# Tuning an antibody against a Nif11 domain-containing protein

The target is a Nif11 domain-containing protein from the cyanobacterium *Synechococcus elongatus*. Its binding site is mostly helical and mixes charged, polar and hydrophobic side chains.

Target sequence, possibly one domain of the protein: MSQEQECRFVERVLNARLRQVGQQISAAEVESLLALSEIQRLIQMGYQFCDRLQQFASSQQRPPLDCLGEVALSCGMPADLGIAAYETLTAPRPHSIP

Starting antibody Fv: VH: QVQLVQSGAEVKKPGASVKVSCKGSGYTFTRSDMHWVRQAPGQRLEWIGEILPYRLIAYYNQKFKGRVTLTVDISASTAYMELSSLRSEDTAVYYCAREELDFGGNYYLDVWGQGTLVTVSS VL: DVVMTQSPLSLPVTPGEPASISCRSSQSVVNLFGNDLLNWYLQKPGQSPQLLIYGASNRASGVPDRFSGSGSGTDFTLKISRVEAEDVGVYYCMQSRHDPRTFGQGTKVEIK

Predicted starting complex, target first:
């Protein structure tokens, strides 16, 4: 598990909320918040969603992304949070390699 | 089915330490927080703290800071609470409880262990 | 610490009658998702606490529909529409928004 991936998840979720009031949070600010229990719960929710998505997708023999809307709806996960979790938490993505 | 099974009752003298175990089964141990709560005879429930098994991050009720240590053994799916410098006021039933997190952003203690009576007497 | 205050502390009831338990927090228990992190537990004699209501108003799995929760912010209520003999025990509210997590004093429901 990568702290960088978790920071990206938290950054996306918080900025989606903060944008509504004309604000945003930097990656450095997110990193300083990771010790907070509320932020750790958000990260756990993201991982739990990804686990449920992967389990469902495997049982259906379908790509996880194709199942995301269905799984998010069935468990009450906001779709934007589900997308953010899947895109940031499921696998490392190289940032520096073209 | 989710289960939490705790270690047996303990009798201790003042000044000693106690370590209570809580073995979880039926869920992914590293994906849920474990909480510790106690109840002295005739008293309300009192939150001791929580530990995130994946991060090994613990959060403590300040009342117990310095005397309580929460740990986990991930390979054994077991959480531990150690309370030191015991006093008669620490006589209580100690519970572990799993925190469930729903995807709407609610969290709550949905499964509790059977409790472990710790008696501190001289 | 957030103080949780329950009323009444003792509630003798006749089976079949309704019961109502109040819980007030000294601070708002609303989280960043807009949820009231207020939970209700029943501790039957000799048993561990069991979850009844989470998020102020959501019944936990397997909890009969005679139990309902309401309220927001700082003022919350648990209602039992028709008390049954199996409902005896001590009811606790708990807030999970602020550290330390805190419980109310308990309301002992007993058959009179």
């Amino acid at each position: 598990m990568s702290q960088e991936q978790e920071c990206r998840f938290v950054e996306r979720v918080l900025n989606a909320r903060l944008r509504q009031v004309g604000q945003q949070i930097s990656a450095a600010e997110v990193e300083s918040l990771l010790a907070l229990s509320e932020i750790q719960r958000l990260i756990q929710m993201g991982y739990q969603f990804c686990d449920r998505l992967q389990q469902f997708a495997s049982s259906q023999q379908r790509p996880p992304l194709d199942c995301l809307g269905e799984v998010a709806l069935s468990c009450g996960m906001p779709a934007d949070l589900g997308i953010a979790a899947y895109e940031t938490l499921t696998a490392p993505r190289p940032h520096s390699i073209p | 089915q989710v289960q939490l099974v705790q270690s047996g009752a303990e009798v201790k003298k003042p000044g000693a330490s106690v370590k209570v175990s809580c073995k979880g089964s039926g869920y992914t141990f590293t994906r849920s927080d474990m909480h510790w709560v106690r109840q002295a005879p005739g008293q309300r429930l009192e939150w001791i703290g929580e530990i995130l098994p994946y991060r090994l991050i613990a959060y403590y009720n300040q009342k117990f800071k310095g005397r309580v240590t929460l740990t986990v053994d991930i390979s054994a799916s077991t959480a531990y609470m150690e309370l030191s410098s015991l006093r008669s006021e620490d006589t209580a039933v100690y519970y572990c409880a799993r925190e469930e997190l729903d995807f709407g952003g609610n969290y709550y203690l949905d499964v509790w262990g059977q409790g472990t009576l710790v008696t501190v007497s001289s | 610490d957030v103080v949780m205050t329950q009323s009444p502390l003792s509630l003798p009831v006749t089976p079949g009658e309704p019961a109502s338990i109040s819980c007030r927090s000294s601070q708002s228990v609303v989280n960043l998702f807009g949820n009231d992190l207020l939970n209700w537990y029943l501790q039957k004699p000799g048993q561990s606490p069991q979850l009844l209501i989470y998020g102020a108003s959501n019944r936990a799995s397997g909890v009969p529909d005679r139990f309902s929760g309401s309220g927001s912010g700082t003022d919350f209520t648990l209602k039992i529409s028709r008390v049954e003999a199996e409902d005896v025990g001590v009811y606790y509210c708990m807030q999970s928004r602020h550290d330390p997590r805190t419980f109310g004093q308990g309301t002992k429901v007993e058959i009179k």

Numbering runs sequentially along each chain, not by an antibody scheme. All structures and binding effects here are computed, and however believable, none has been measured.

## 1. Heavy-chain Y54→F

In CDR-H2, heavy-chain Y54 rests against target M1. Removing its hydroxyl is predicted to leave stability about the same. The ring now lies against target Y47, apparently an even trade, and the starting design stays.

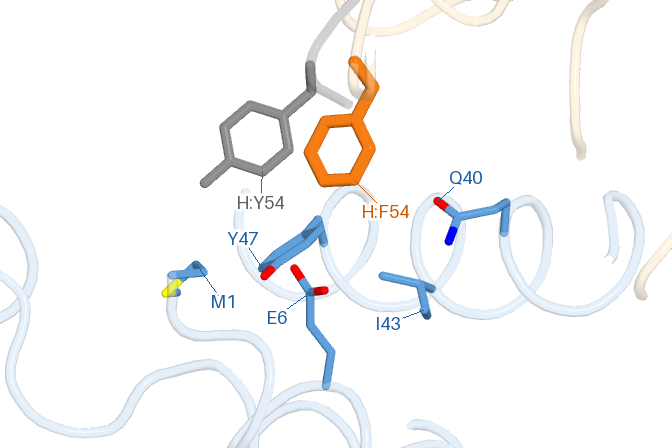
Heavy-chain Y54→F, with the old side chain gray, the new one orange, and target residues including M1 and Y47 blue. Each close-up shows one of several predicted models, with close polar atoms joined by dashes; only those that persist from model to model count as bonds in the text.

## 2. Heavy-chain S32→N

Heavy-chain S32, in CDR-H1, grazes target Q44. The mutant shows no clear predicted change and is set aside. Asparagine only skims target Q44 and Q48, probably too lightly to matter, although heavy-chain L101 gains contact with Q48.

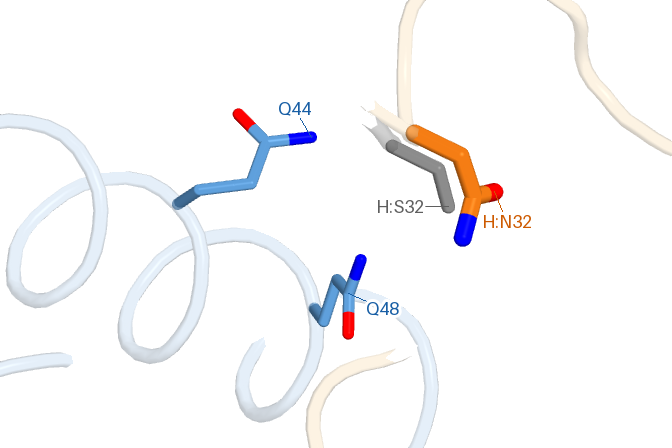
Heavy-chain S32→N beside target Q44 and Q48.

## 3. Light-chain F33→L

Light-chain F33, in CDR-L1, covers a hydrophobic patch of target L42, M45 and L81. Leucine is predicted to stabilize the complex, making this the best design so far.

Only the L81 contact remains, while heavy-chain D33 gains a salt bridge to target R41. The smaller side chain may let the interface settle more comfortably despite touching less of the patch.

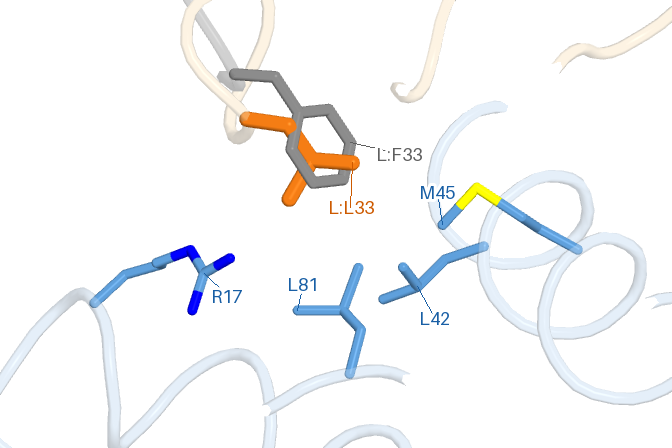
Light-chain F33→L among target R17, L42, M45 and L81.

## 4. Heavy-chain L101→G and light-chain R101→P

Heavy-chain L101 in CDR-H3 leans on target Q44, while light-chain R101 in CDR-L3 sits near the like-charged target R41. Together, the substitutions are predicted to destabilize the complex and are dropped.

Neither new residue holds a contact, and heavy-chain D33 loses its salt bridge, although heavy-chain E99 now presses against R41. Lost packing or altered loop shape may outweigh any relief from repulsion, but neither substitution can be singled out.

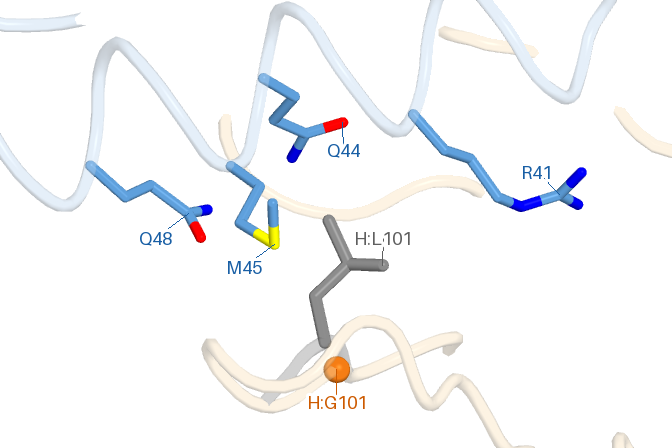
Heavy-chain L101→G with target R41, Q44, M45 and Q48.

## 5. Heavy-chain F103→Q

Heavy-chain F103, in CDR-H3, nestles among target Q48, F49, R52, C75 and M77. Glutamine is predicted to destabilize the complex severely, so phenylalanine stays. The mutant cannot be placed reliably on the target. A flexible amide probably replaces the ring poorly in this partly hydrophobic pocket.

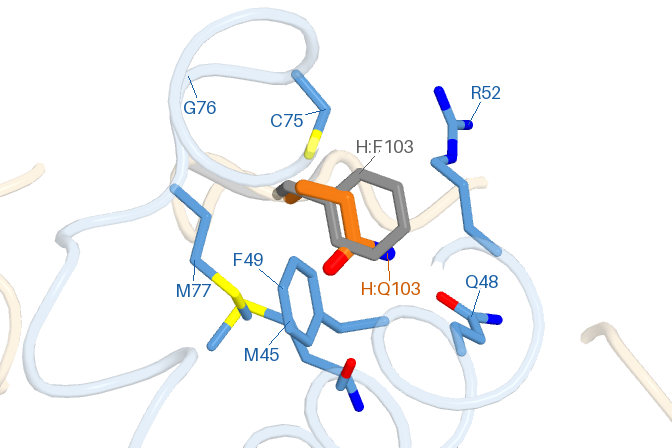
Heavy-chain F103→Q amid target residues including F49, R52, C75 and M77.

## 6. Heavy-chain L52→S

In CDR-H2, heavy-chain L52 lies against target Q40. Predicted stability hardly moves, and serine is not adopted. It makes no lasting target contact, which suggests that the leucine's packing is dispensable.

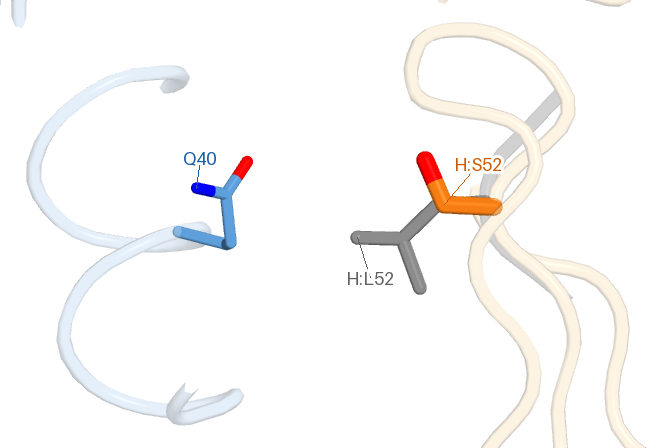
Heavy-chain L52→S near target Q40.

## 7. Heavy-chain E50→Y and L52→S

Heavy-chain E50, also in CDR-H2, forms a salt bridge with target R41, while heavy-chain L52 touches Q40. This pair is predicted to destabilize the complex and is discarded.

Tyrosine merely brushes target S37, serine has no steady partner, and heavy-chain Y59 loses its hold on target A35 and L36. Since L52→S alone is neutral, replacing the glutamate is the likely cause.

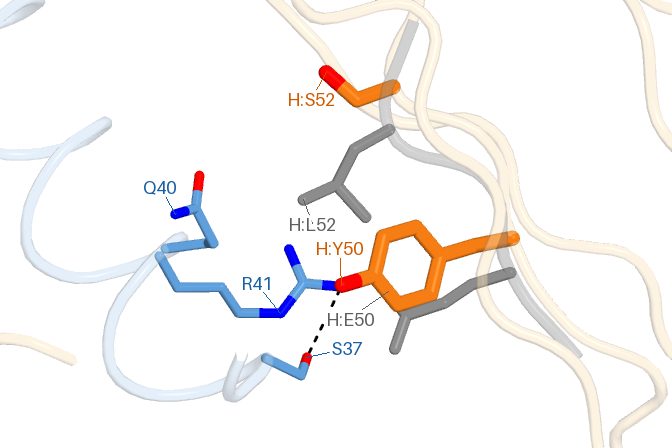
Heavy-chain E50→Y and L52→S with target S37, Q40 and R41.

## 8. Heavy-chain L56→F

Heavy-chain L56 sits in CDR-H2 without a consistent target contact. The substitution is predicted to be neutral and is left out. Phenylalanine likewise finds no partner, and a new hydrogen bond from light-chain D99 to target S37 brings no evident benefit.

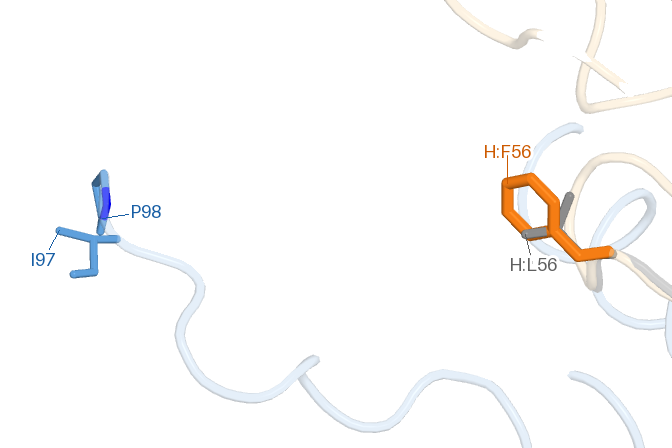
Heavy-chain L56→F with target I97 and P98.

## 9. Heavy-chain Y59→F and light-chain L33→Y

Heavy-chain Y59 in CDR-H2 lies along target A35, L36 and S37, hydrogen-bonding to the A35 backbone. Light-chain L33 touches target L81. Changing both is predicted to destabilize the complex, so neither change is kept.

Phenylalanine loses A35 and gains target Q40, tyrosine adds target M45, and further contacts form elsewhere. The missing hydrogen bond, the return of a ring at light-chain position 33, or both could be responsible.

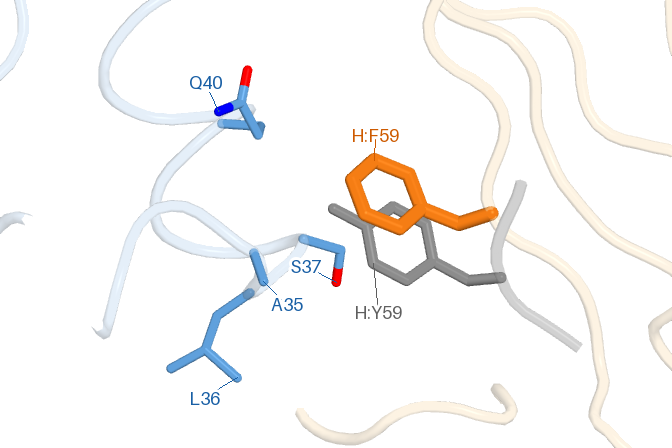
Heavy-chain Y59→F alongside target A35, L36, S37 and Q40.

## 10. Heavy-chain L52→E

Here heavy-chain L52, which contacts target Q40, becomes acidic. The complex is predicted to be about as stable, and leucine remains. Glutamate scarcely reaches Q40. Several contacts disappear, including the salt bridge from heavy-chain R55 to target E6, perhaps offset by a hydrogen bond from heavy-chain Y54 to the target P94 backbone.

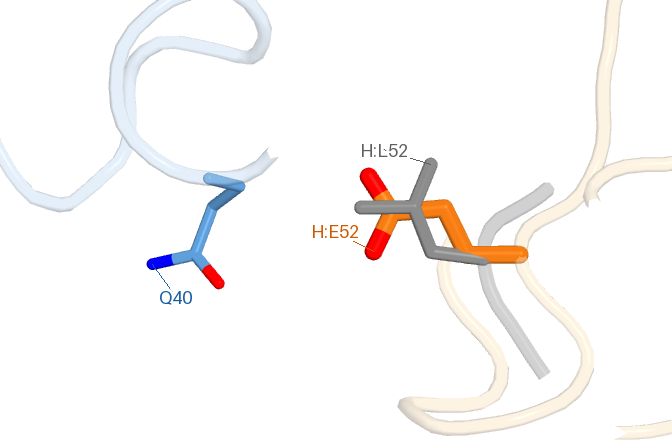
Heavy-chain L52→E next to target Q40.

## 11. Light-chain N31→R

Light-chain N31, in CDR-L1, makes glancing contact with target E38. Arginine is predicted to destabilize the complex greatly and is rejected. Despite its opposite charge, it too only grazes E38. The contacts do not explain the loss.

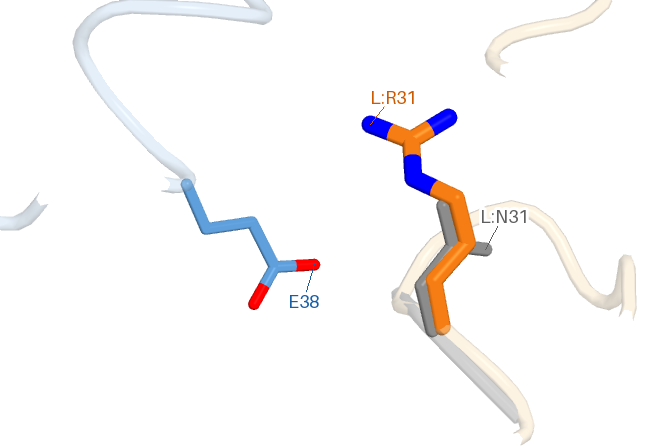
Light-chain N31→R near target E38.

## 12. Light-chain L32→K

The neighboring light-chain L32 rests on target E38 and hydrogen-bonds to it through its own backbone. A large destabilization is predicted, so leucine is retained. No dependable bound arrangement emerges for the mutant. This loop may need nonpolar packing more than another positive charge.

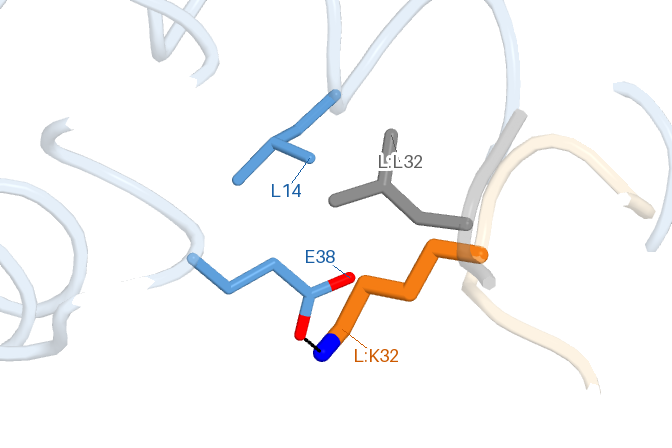
Light-chain L32→K with target L14 and E38.

## 13. Heavy-chain I57→F

Heavy-chain I57, in CDR-H2, sits against target Q40. Phenylalanine makes little predicted difference and is not carried forward. It meets the same residue, so the extra bulk seems to add little. Light-chain D99 again bonds to target S37.

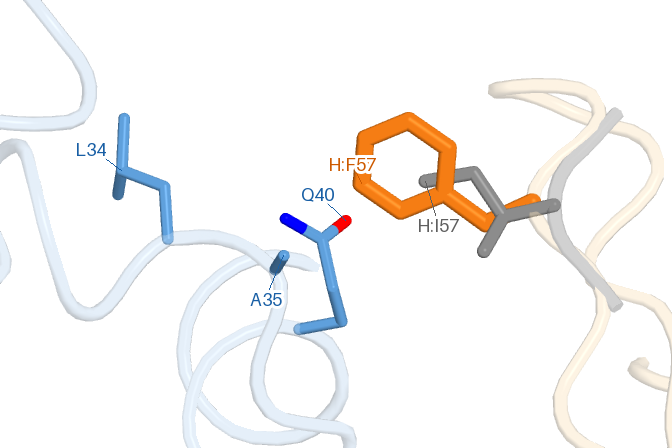
Heavy-chain I57→F beside target L34, A35 and Q40.

## 14. Heavy-chain D102→V

In CDR-H3, heavy-chain D102 just brushes target M45. Valine is predicted neither to stabilize nor to destabilize the complex, and aspartate stays. The new side chain is equally peripheral. Shifts elsewhere may cancel out: heavy-chain F103, for example, gains target M45 but loses R52.

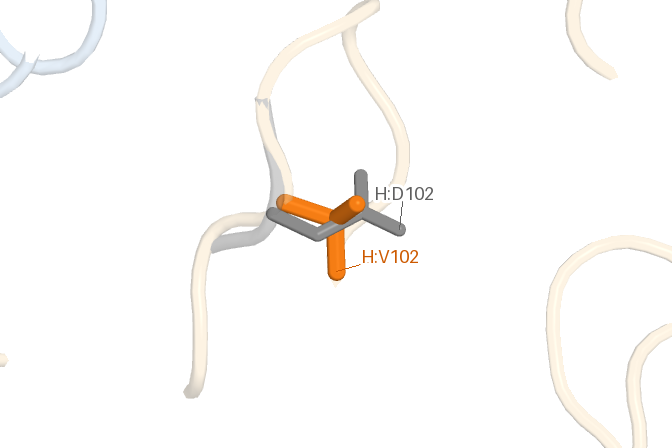
Heavy-chain D102→V, with no target residue close enough to show.

## 15. Heavy-chain Y54→F and R55→K

In the best design so far, heavy-chain Y54 skims target I97, while heavy-chain R55 forms a salt bridge with target E6 and a hydrogen bond with Q40. The double substitution is predicted to stabilize the complex, and both changes are carried forward.

Phenylalanine settles against target Y47, lysine preserves both of arginine's interactions, and light-chain D99 bonds to target S37. Y54→F alone is neutral in the starting design, so the gain may come from the slimmer lysine or from the combination.

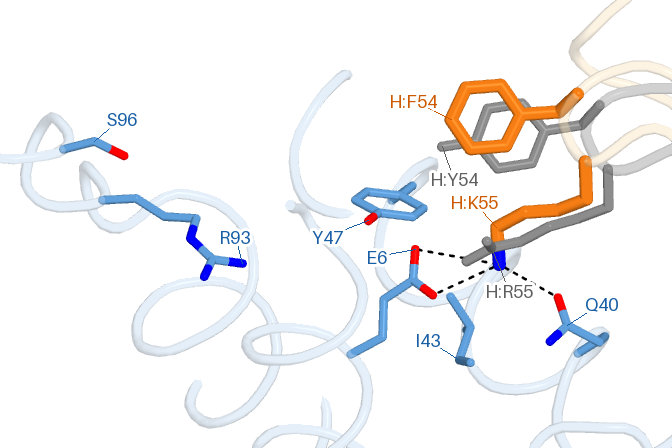
Heavy-chain Y54→F and R55→K among target residues including E6, Q40 and Y47.

## 16. Heavy-chain D33→N

Heavy-chain D33, in CDR-H1, forms a salt bridge with target R41. Its uncharged counterpart is predicted to stabilize the complex strongly, and this mutant becomes the best design so far.

Asparagine hydrogen-bonds to target Q44, while heavy-chain R31 loses its backbone bond there. Heavy-chain F54 also reaches Q44, and heavy-chain I57 replaces L52 against target Q40. With heavy-chain E50 and E99 already serving R41, another acid may cost more to bury than it repays.

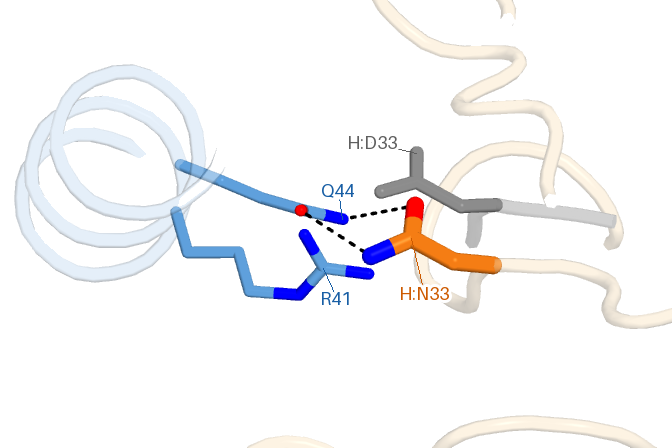
Heavy-chain D33→N with target R41 and Q44.

## 17. Heavy-chain S32→Y and light-chain N31→H

Heavy-chain S32 and light-chain N31 lightly touch target Q44 and E38, respectively. Predicted stability is essentially unchanged, and neither substitution is kept.

Tyrosine finds no steady partner, while histidine presses against E38. Extra packing elsewhere may be balanced by losses, including the backbone bond from light-chain L32 to E38.

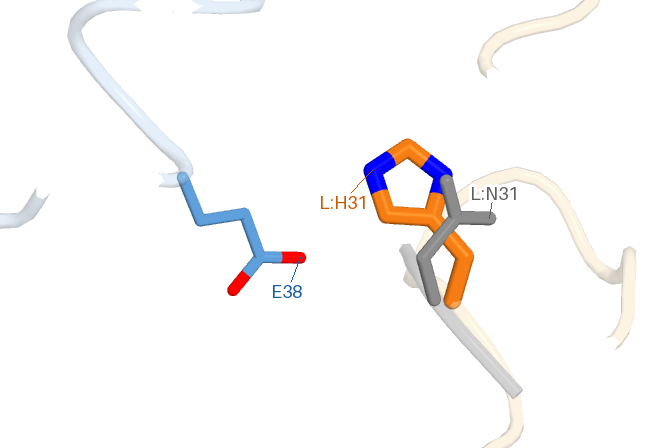
Light-chain N31→H beside target E38.

## What this target wants from a binder

The best design overall carries light-chain F33→L and heavy-chain D33→N, Y54→F and R55→K. Its interface is confidently modelled, and its complex is predicted to be far more stable than the starting one.

Final sequence: VH: QVQLVQSGAEVKKPGASVKVSCKGSGYTFTRSNMHWVRQAPGQRLEWIGEILPFKLIAYYNQKFKGRVTLTVDISASTAYMELSSLRSEDTAVYYCAREELDFGGNYYLDVWGQGTLVTVSS VL: DVVMTQSPLSLPVTPGEPASISCRSSQSVVNLLGNDLLNWYLQKPGQSPQLLIYGASNRASGVPDRFSGSGSGTDFTLKISRVEAEDVGVYYCMQSRHDPRTFGQGTKVEIK

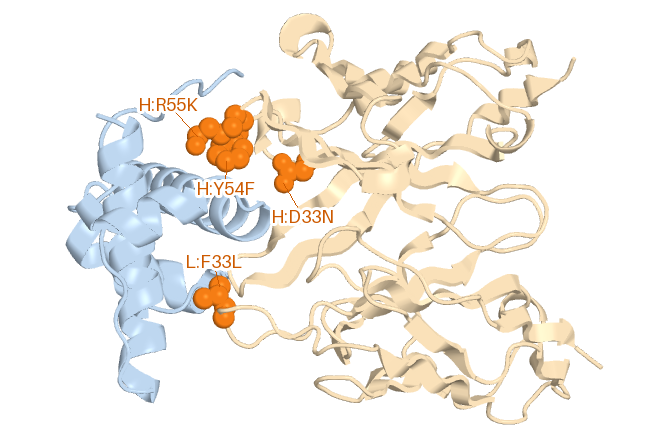
The final complex, with the target pale blue, the antibody pale orange and the substituted side chains as orange spheres.

The predictions favor an aromatic ring at heavy-chain 103, against target F49, C75 and M77. Around target R41, they favor the acidic heavy-chain E50 and E99, with a neutral amide at heavy-chain 33 bonding to target Q44.

In CDR-H2, the preferred combination sets heavy-chain F54 against target Y47, K55 opposite target E6, and Y59 in a hydrogen bond with the target A35 backbone. The light chain fares best with leucines at 32 and 33, facing target E38 and the M45/L81 patch, while its R97 pairs with E38.

The predictions argue against glutamine at heavy-chain 103, tyrosine at heavy-chain 50, and glycine and proline introduced together at heavy-chain and light-chain 101. They also disfavor positive charges at light-chain 31 or 32, despite the nearby target E38. The single substitutions tried at heavy-chain 32, 52, 56, 57 and 102 are tolerated but bring no predicted gain.